Nanobody design against an HTH hxlR-type domain-containing protein from Alphaproteobacteria

Target sequence: MTQDERRNCPIQRASNVMGDQWSLLILREFFLEGARRFQDLQDVLKVSPNTLSARLRKLEEGGVLERRKYSQNPPRWEYHLTKSGDALAPMMAALRIWGSAHTPDLPGQGK

Starting nanobody, numbered sequentially along the chain: QVQLQESGGGLVQPGGSLRLSCAASGTIEGIRRMGWYRQAPGKERELVASIFSNGFKLYAESVEGRFTISRDNVKNTLYLQMNSLKPEDTAMYYCRDFSSRSWGQGTQVTVSS

Folding the sequences together gives this model.
Amino acid sequence: MTQDERRNCPIQRASNVMGDQWSLLILREFFLEGARRFQDLQDVLKVSPNTLSARLRKLEEGGVLERRKYSQNPPRWEYHLTKSGDALAPMMAALRIWGSAHTPDLPGQGK
Amino acid sequence: QVQLQESGGGLVQPGGSLRLSCAASGTIEGIRRMGWYRQAPGKERELVASIFSNGFKLYAESVEGRFTISRDNVKNTLYLQMNSLKPEDTAMYYCRDFSSRSWGQGTQVTVSS
């Protein structure tokens, strides 16, 4: 495999969109809860607003999430998985199975 | 617009089984992902199981191996088979279509000796 083939690898391209800790944990919330607002994600993940914004933007630009208005006056927004985002479900399930089998529970902090 | 109606809840002893149904009607051609949520008294709603249009299924860890989600595309009905029920499964169970944000009205499941 050449260097050009490595850079254009589908795993590399997918990794560029969602291949970091925060992106994976954000996706977990959508697969656990469905639609999420920015505040919902911030409350659960305890990540800085700047980091959360950057990851949500990356997922949105990658076509994995989309924003939808759920209130008009004032306008308020929530995020949803797209059709492309739904297609990540098998990967997220495999990740959870691997984590359950190969990583220990944290004392009093699992789940 | 999608309308959802749950049924099949009831009172059951620990270890028992129930099968929930959710009939979908209206503009159902846009439905991709559907799921079951539950809400116990004093708790927030949580996703229990979901099923995607390609048949892939996801479960909350607390119900994995005990619950099975399925969908009948001819009847446009979502099911949740709940086996080995525990008191902590006691909740109002809701059906949802993720695309339209539609919710059903809920069906009560009570697991008590």

All structures and changes in binding described here are predictions, not measurements.

Variant 1. The change is R33->V, in the binder's CDR1. The parent, meaning the best design so far, is the starting nanobody, which has no reliably modelled position on the target, so R33 has no known partners. The change is predicted to diminish binding. The variant cannot be placed reliably either, leaving no contacts to explain the loss.

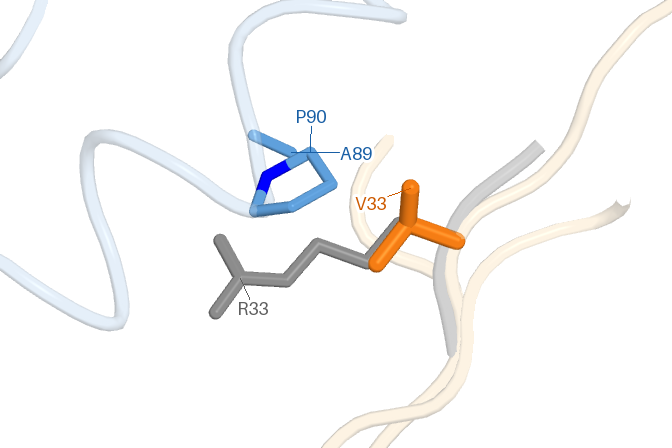
R33->V near target A89 and P90, with the parent laid onto the variant's pose, the old side chain gray, the new one orange and target residues blue. Throughout, dashed lines are the polar contacts of just the one model drawn; the text goes by what most predictions agree on, which may be fewer bonds.

Variant 2. R32->G + R33->K removes one CDR1 side chain and swaps its neighbor for another positive residue. Neither arginine has an established contact. The pair is computed to be unfavorable. The binding position remains uncertain, and the two effects cannot be separated.

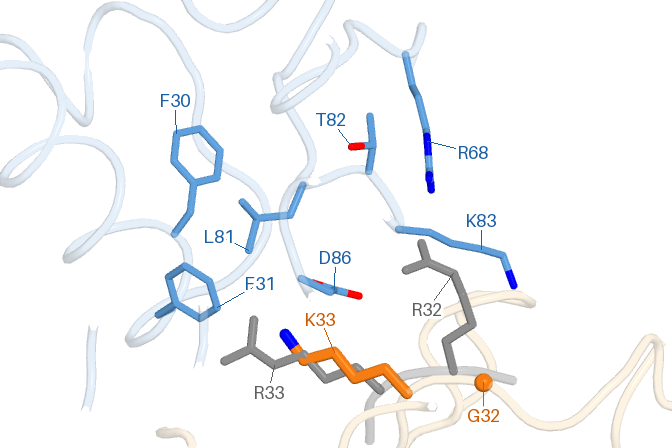
R32->G + R33->K, with target residues including F30, F31, L81 and D86.

Variant 3. R33->K + L58->R combines the same lysine with a new positive charge in CDR2, again at positions with no known partners. Binding is predicted to diminish. No dependable pose emerges to show why.

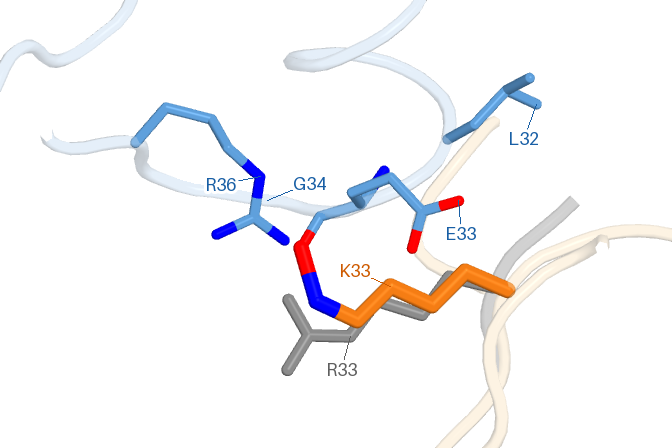
R33->K beside target L32, E33, G34 and R36, with the parent laid onto the variant's pose.

Variant 4. F52->V replaces a CDR2 aromatic ring, whose contacts are unresolved, with a small branched side chain. This is computed to be unfavorable. Valine offers less nonpolar surface, but without a trustworthy pose the cause stays open.

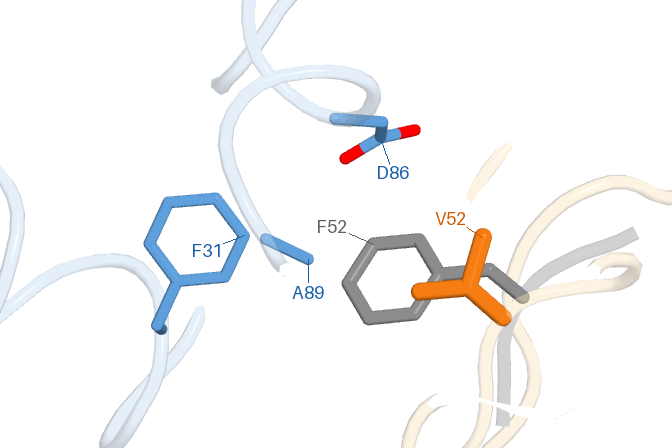
F52->V, with target F31, D86 and A89.

Variant 5. F52->R + L58->Q makes two hydrophobic CDR2 residues polar, neither having a defined partner in the parent. Together they are predicted to diminish binding. This complex is also too uncertain to interpret, and the starting nanobody remains the parent.

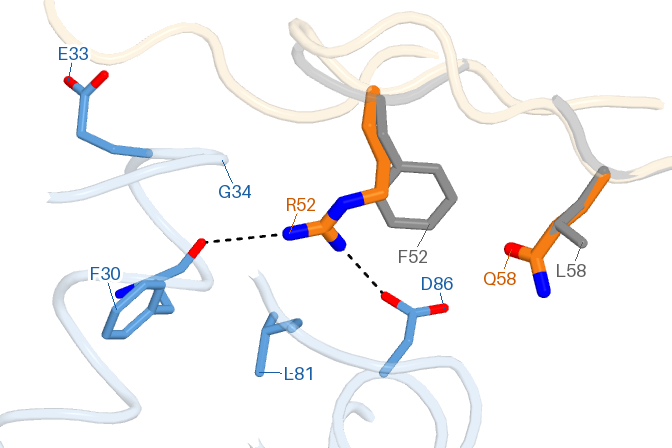
F52->R + L58->Q near target F30, E33, G34, L81 and D86, with the parent laid onto the variant's pose.

Variant 6. L58->F + S99->N enlarges a hydrophobic residue in CDR2 and puts an amide in CDR3, where neither old residue has assignable contacts. The pair is predicted to boost binding, and a well-defined pose appears. Binder F58 rests against F31 and A93 in the target's helices, while binder N99 hydrogen-bonds to target R68, on a strand, through both backbone and side chain. Either anchor could help settle the nanobody, so neither gets sole credit. This becomes the parent.

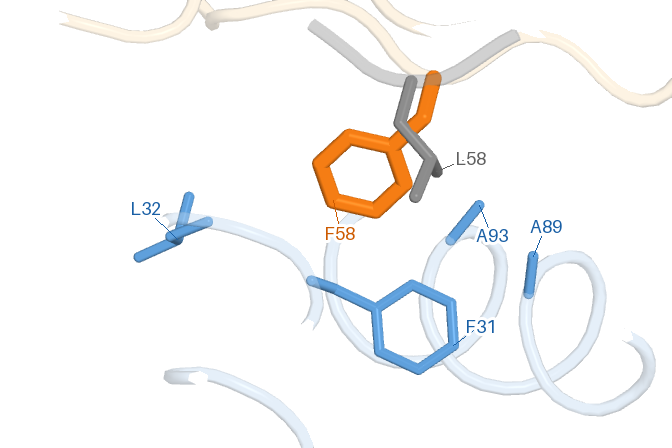
L58->F, with target F31, L32, A89 and A93.

Variant 7. The changes are R33->Q + N54->S. In the parent, binder R33 hydrogen-bonds to the backbone of target F30 and F31 and lies against F31, while N54 in CDR2 has no lasting contact. Predicted binding is essentially unchanged. Q33 only grazes those phenylalanines, S54 stays uninvolved, and binder R96 gains a hydrogen bond to the backbone of target E33. That gain may offset the lost bonds. The parent is kept.

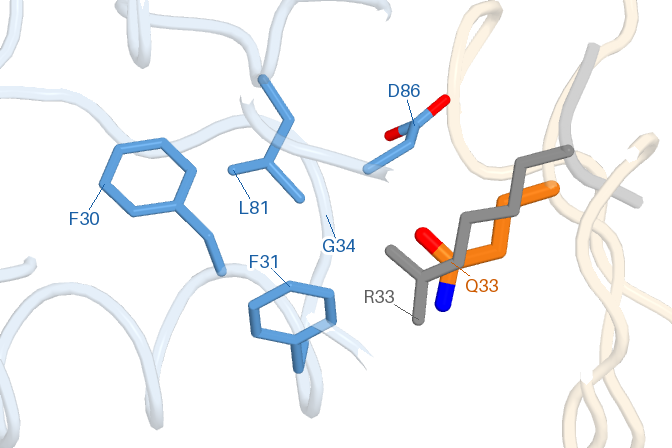
R33->Q, with target F30, F31, G34, L81 and D86.

Variant 8. F52->V is now made in a parent where the binder's ring lies against target F31, D86 and A89. The change is computed to be strongly unfavorable. The defined pose is lost, suggesting that in this background valine is too small to replace the ring's packing.

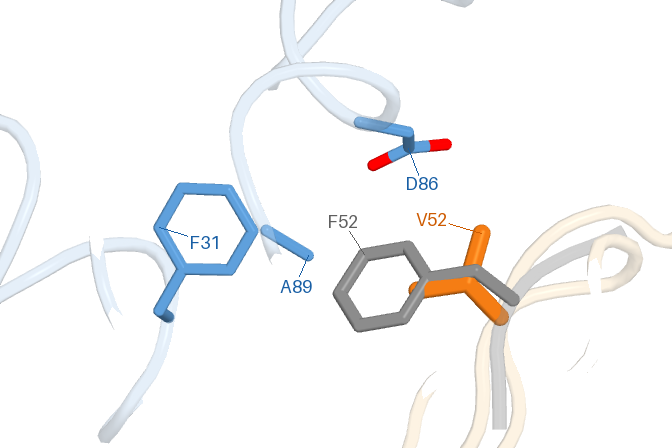
F52->V, shown against target F31, D86 and A89.

Variant 9. R32->T + R33->L removes both CDR1 arginines. Binder R32 forms a salt bridge with target D86 and a hydrogen bond to the backbone of target L81, although it sits near the like charge of target R68. Binder R33 holds the backbone of target F30 and F31. Binding is predicted to diminish sharply, and no reliable pose survives. The shorter, neutral replacements probably cannot reproduce this polar network.

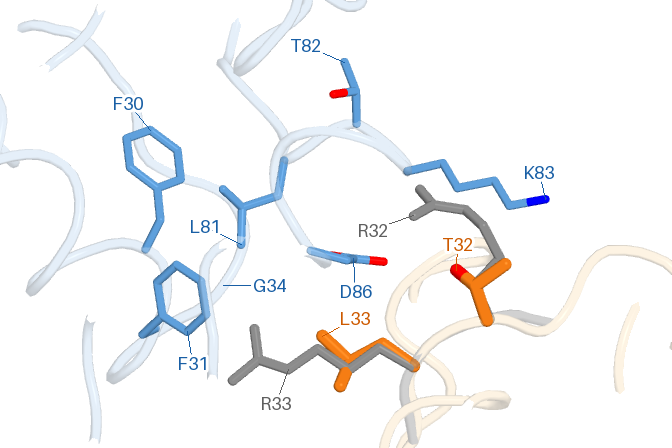
R32->T + R33->L near target F30, F31, L81 and D86, with the variant laid onto the parent's pose.

Variant 10. R33->K + Y59->L alters the binder arginine that engages target F30 and F31, along with a CDR2 tyrosine whose backbone hydrogen-bonds to target R96. The combination is computed to be highly unfavorable. The nanobody can no longer be placed with confidence. Lysine keeps the charge but lacks arginine's flat array of donors, and leucine might shift the CDR2 backbone. Either could be responsible.

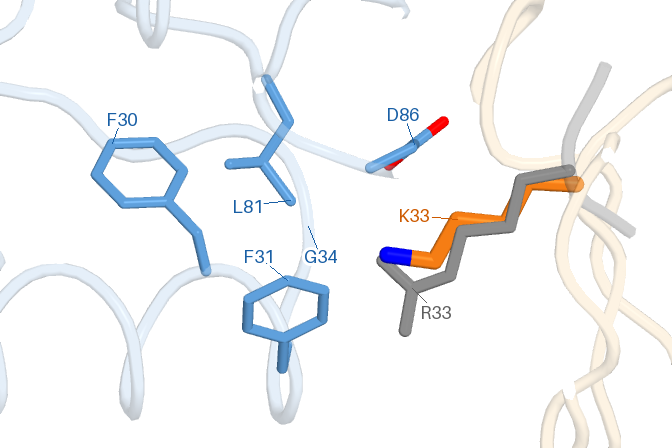
R33->K, with target F30, F31, G34, L81 and D86.

Variant 11. R32->K + F52->Y makes two conservative substitutions. Binder R32 links target L81 and D86, and binder F52 covers target F31, D86 and A89. A large drop in binding is predicted, with no dependable pose. Lysine may fail to bridge both partners, or the tyrosine hydroxyl may crowd the contact. Chemical similarity does not guarantee a similar fit.

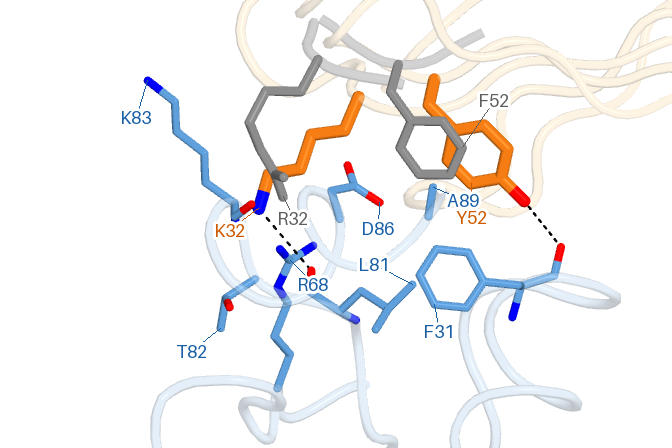
R32->K + F52->Y, with target residues including F31, L81, D86 and A89.

Variant 12. R33->V + F98->L shrinks the binder's contact with target F30 and F31, as well as a CDR3 ring that rests on G34 in a target loop. This is computed to be unfavorable. V33 merely brushes target D86, and L98 makes only glancing contact with target F31, G34 and A35. Binder R96 again bonds to the backbone of target E33, but this apparently cannot make up for looser contacts at both positions.

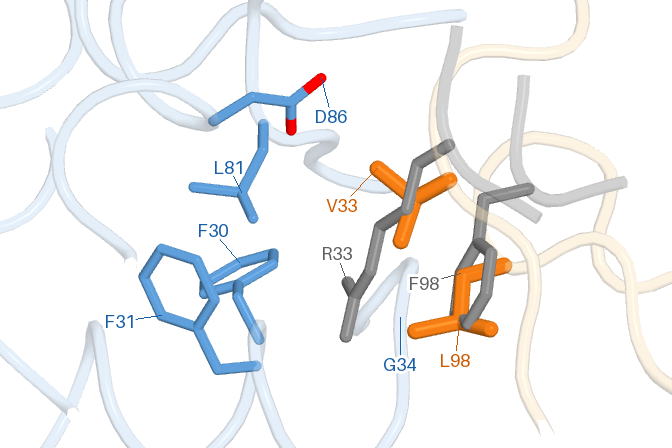
R33->V + F98->L, with target F30, F31, G34, L81 and D86.

Variant 13. In R32->Q + F56->R, the first position is the binder's link to target L81 and D86, and the second is a CDR2 ring lying on target A89, P90 and A93. The pair is predicted to diminish binding greatly. The pose becomes uncertain. Glutamine cannot form the salt bridge, and arginine brings charge to a nonpolar helix face, so both are plausible causes.

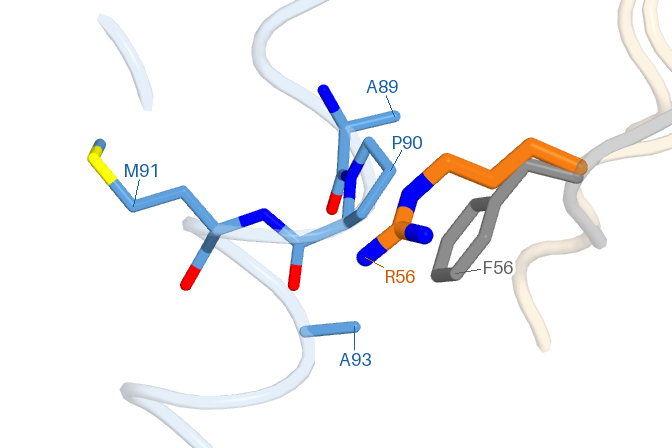
F56->R near target A89, P90, M91 and A93, with the variant laid onto the parent's pose.

Variant 14. N99->D + R101->D makes CDR3 more acidic. Binder N99 hydrogen-bonds to target R68, while binder R101 lies against target E78 and H80 and forms a salt bridge with E78. The pair is computed to be roughly neutral. D99 now forms a salt bridge with target R68, D101 has no persistent partner, and binder R96 picks up the backbone of target E33. Gains and losses may cancel, and the parent stays.

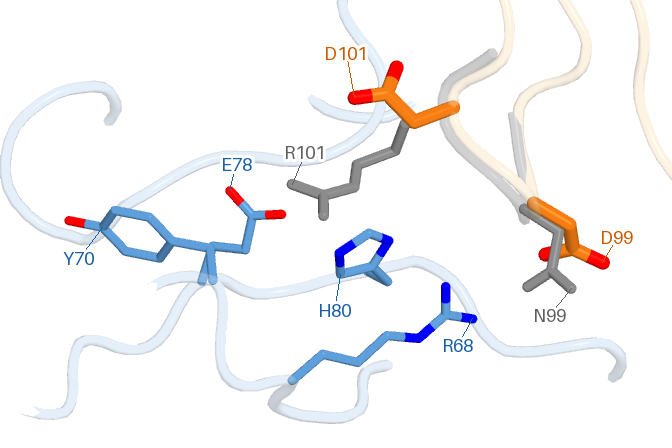
N99->D + R101->D, with target R68, Y70, E78 and H80.

Variant 15. R101->N on its own replaces the binder arginine that touches target H80 and pairs with target E78. It is predicted to boost binding greatly. N101 has no stable contact. Elsewhere, binder F58 gains packing on target R96, binder R96 bonds to the backbone of target E33, and binder R33 loses its packing on target F31. The contacts do not explain so large a gain, since the E33 bond also appears in variants that do no better than their parent. Perhaps a short, neutral side chain lets CDR3 settle more easily. This becomes the parent.

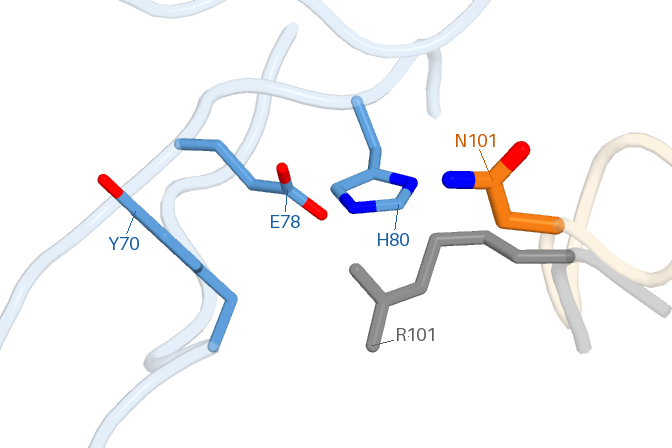
R101->N, with target Y70, E78 and H80.

Variant 16. F52->V + F58->L shrinks two CDR2 rings and restores the original leucine at 58. In the parent, binder F52 contacts target F31, D86 and A89, and binder F58 contacts target A93 and R96. The pair is computed to be favorable. V52 touches only target D86, L58 spans target F31, A89 and A93, and binder R33 now packs against target F31 and D86. Leucine appears to take over surface that F52 vacates. Since F52->V alone is unfavorable in both earlier parents, its effect seems to depend on the surrounding residues. Both changes are kept.

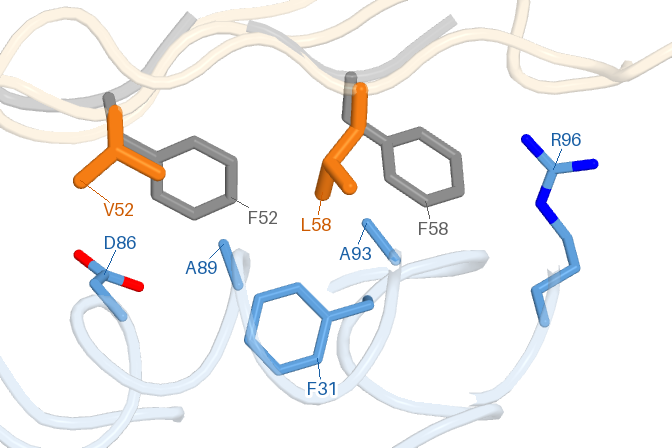
F52->V + F58->L, with target F31, D86, A89, A93 and R96.

Variant 16 is the best design overall. It differs from the start by F52->V + S99->N + R101->N, has a confidently modelled interface, and is predicted to bind far more strongly.

Final sequence: QVQLQESGGGLVQPGGSLRLSCAASGTIEGIRRMGWYRQAPGKERELVASIVSNGFKLYAESVEGRFTISRDNVKNTLYLQMNSLKPEDTAMYYCRDFNSNSWGQGTQVTVSS

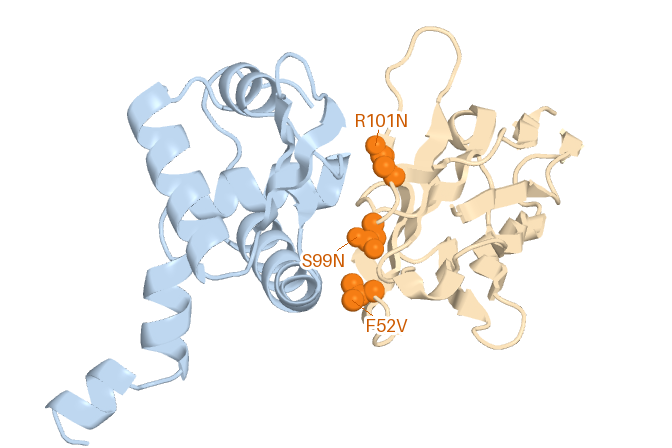
The whole final complex, with the target pale blue, the binder pale orange and side chains that differ from the start as orange spheres.

The predictions favor a binder that covers the target's nonpolar helical patch and surrounds it with polar anchors. In CDR2, F56 lies on target A89, P90 and A93, and L58 on target F31, A89 and A93. These positions suit hydrophobic side chains, with the size at 52 chosen together with that at 58. In CDR1, arginines at 32 and 33 both form salt bridges with target D86 and reach the target backbone, at L81 and at F30 and F31 respectively. Every variant replacing binder R32 fares worse, though each carries a second change, while glutamine at 33 is tolerated in one pairing.

In CDR3, the models favor an aromatic ring at 98 over target G34, a hydrogen-bond acceptor at 99 facing target R68, and asparagine over arginine at 101. Binder R96 holds the backbone of target E33. The framework also contributes, with binder Y37 bonding to the backbone of target L32, binder L47 packing on that leucine, and binder E64 pairing with target R96.

The predictions argue against stripping out the CDR1 arginines, treating lysine as their equivalent, putting charge on the nonpolar patch, or shrinking F52 while F58 remains. They also caution against keeping a residue just for its salt bridge, since replacing binder R101 gives the largest computed gain of any single step.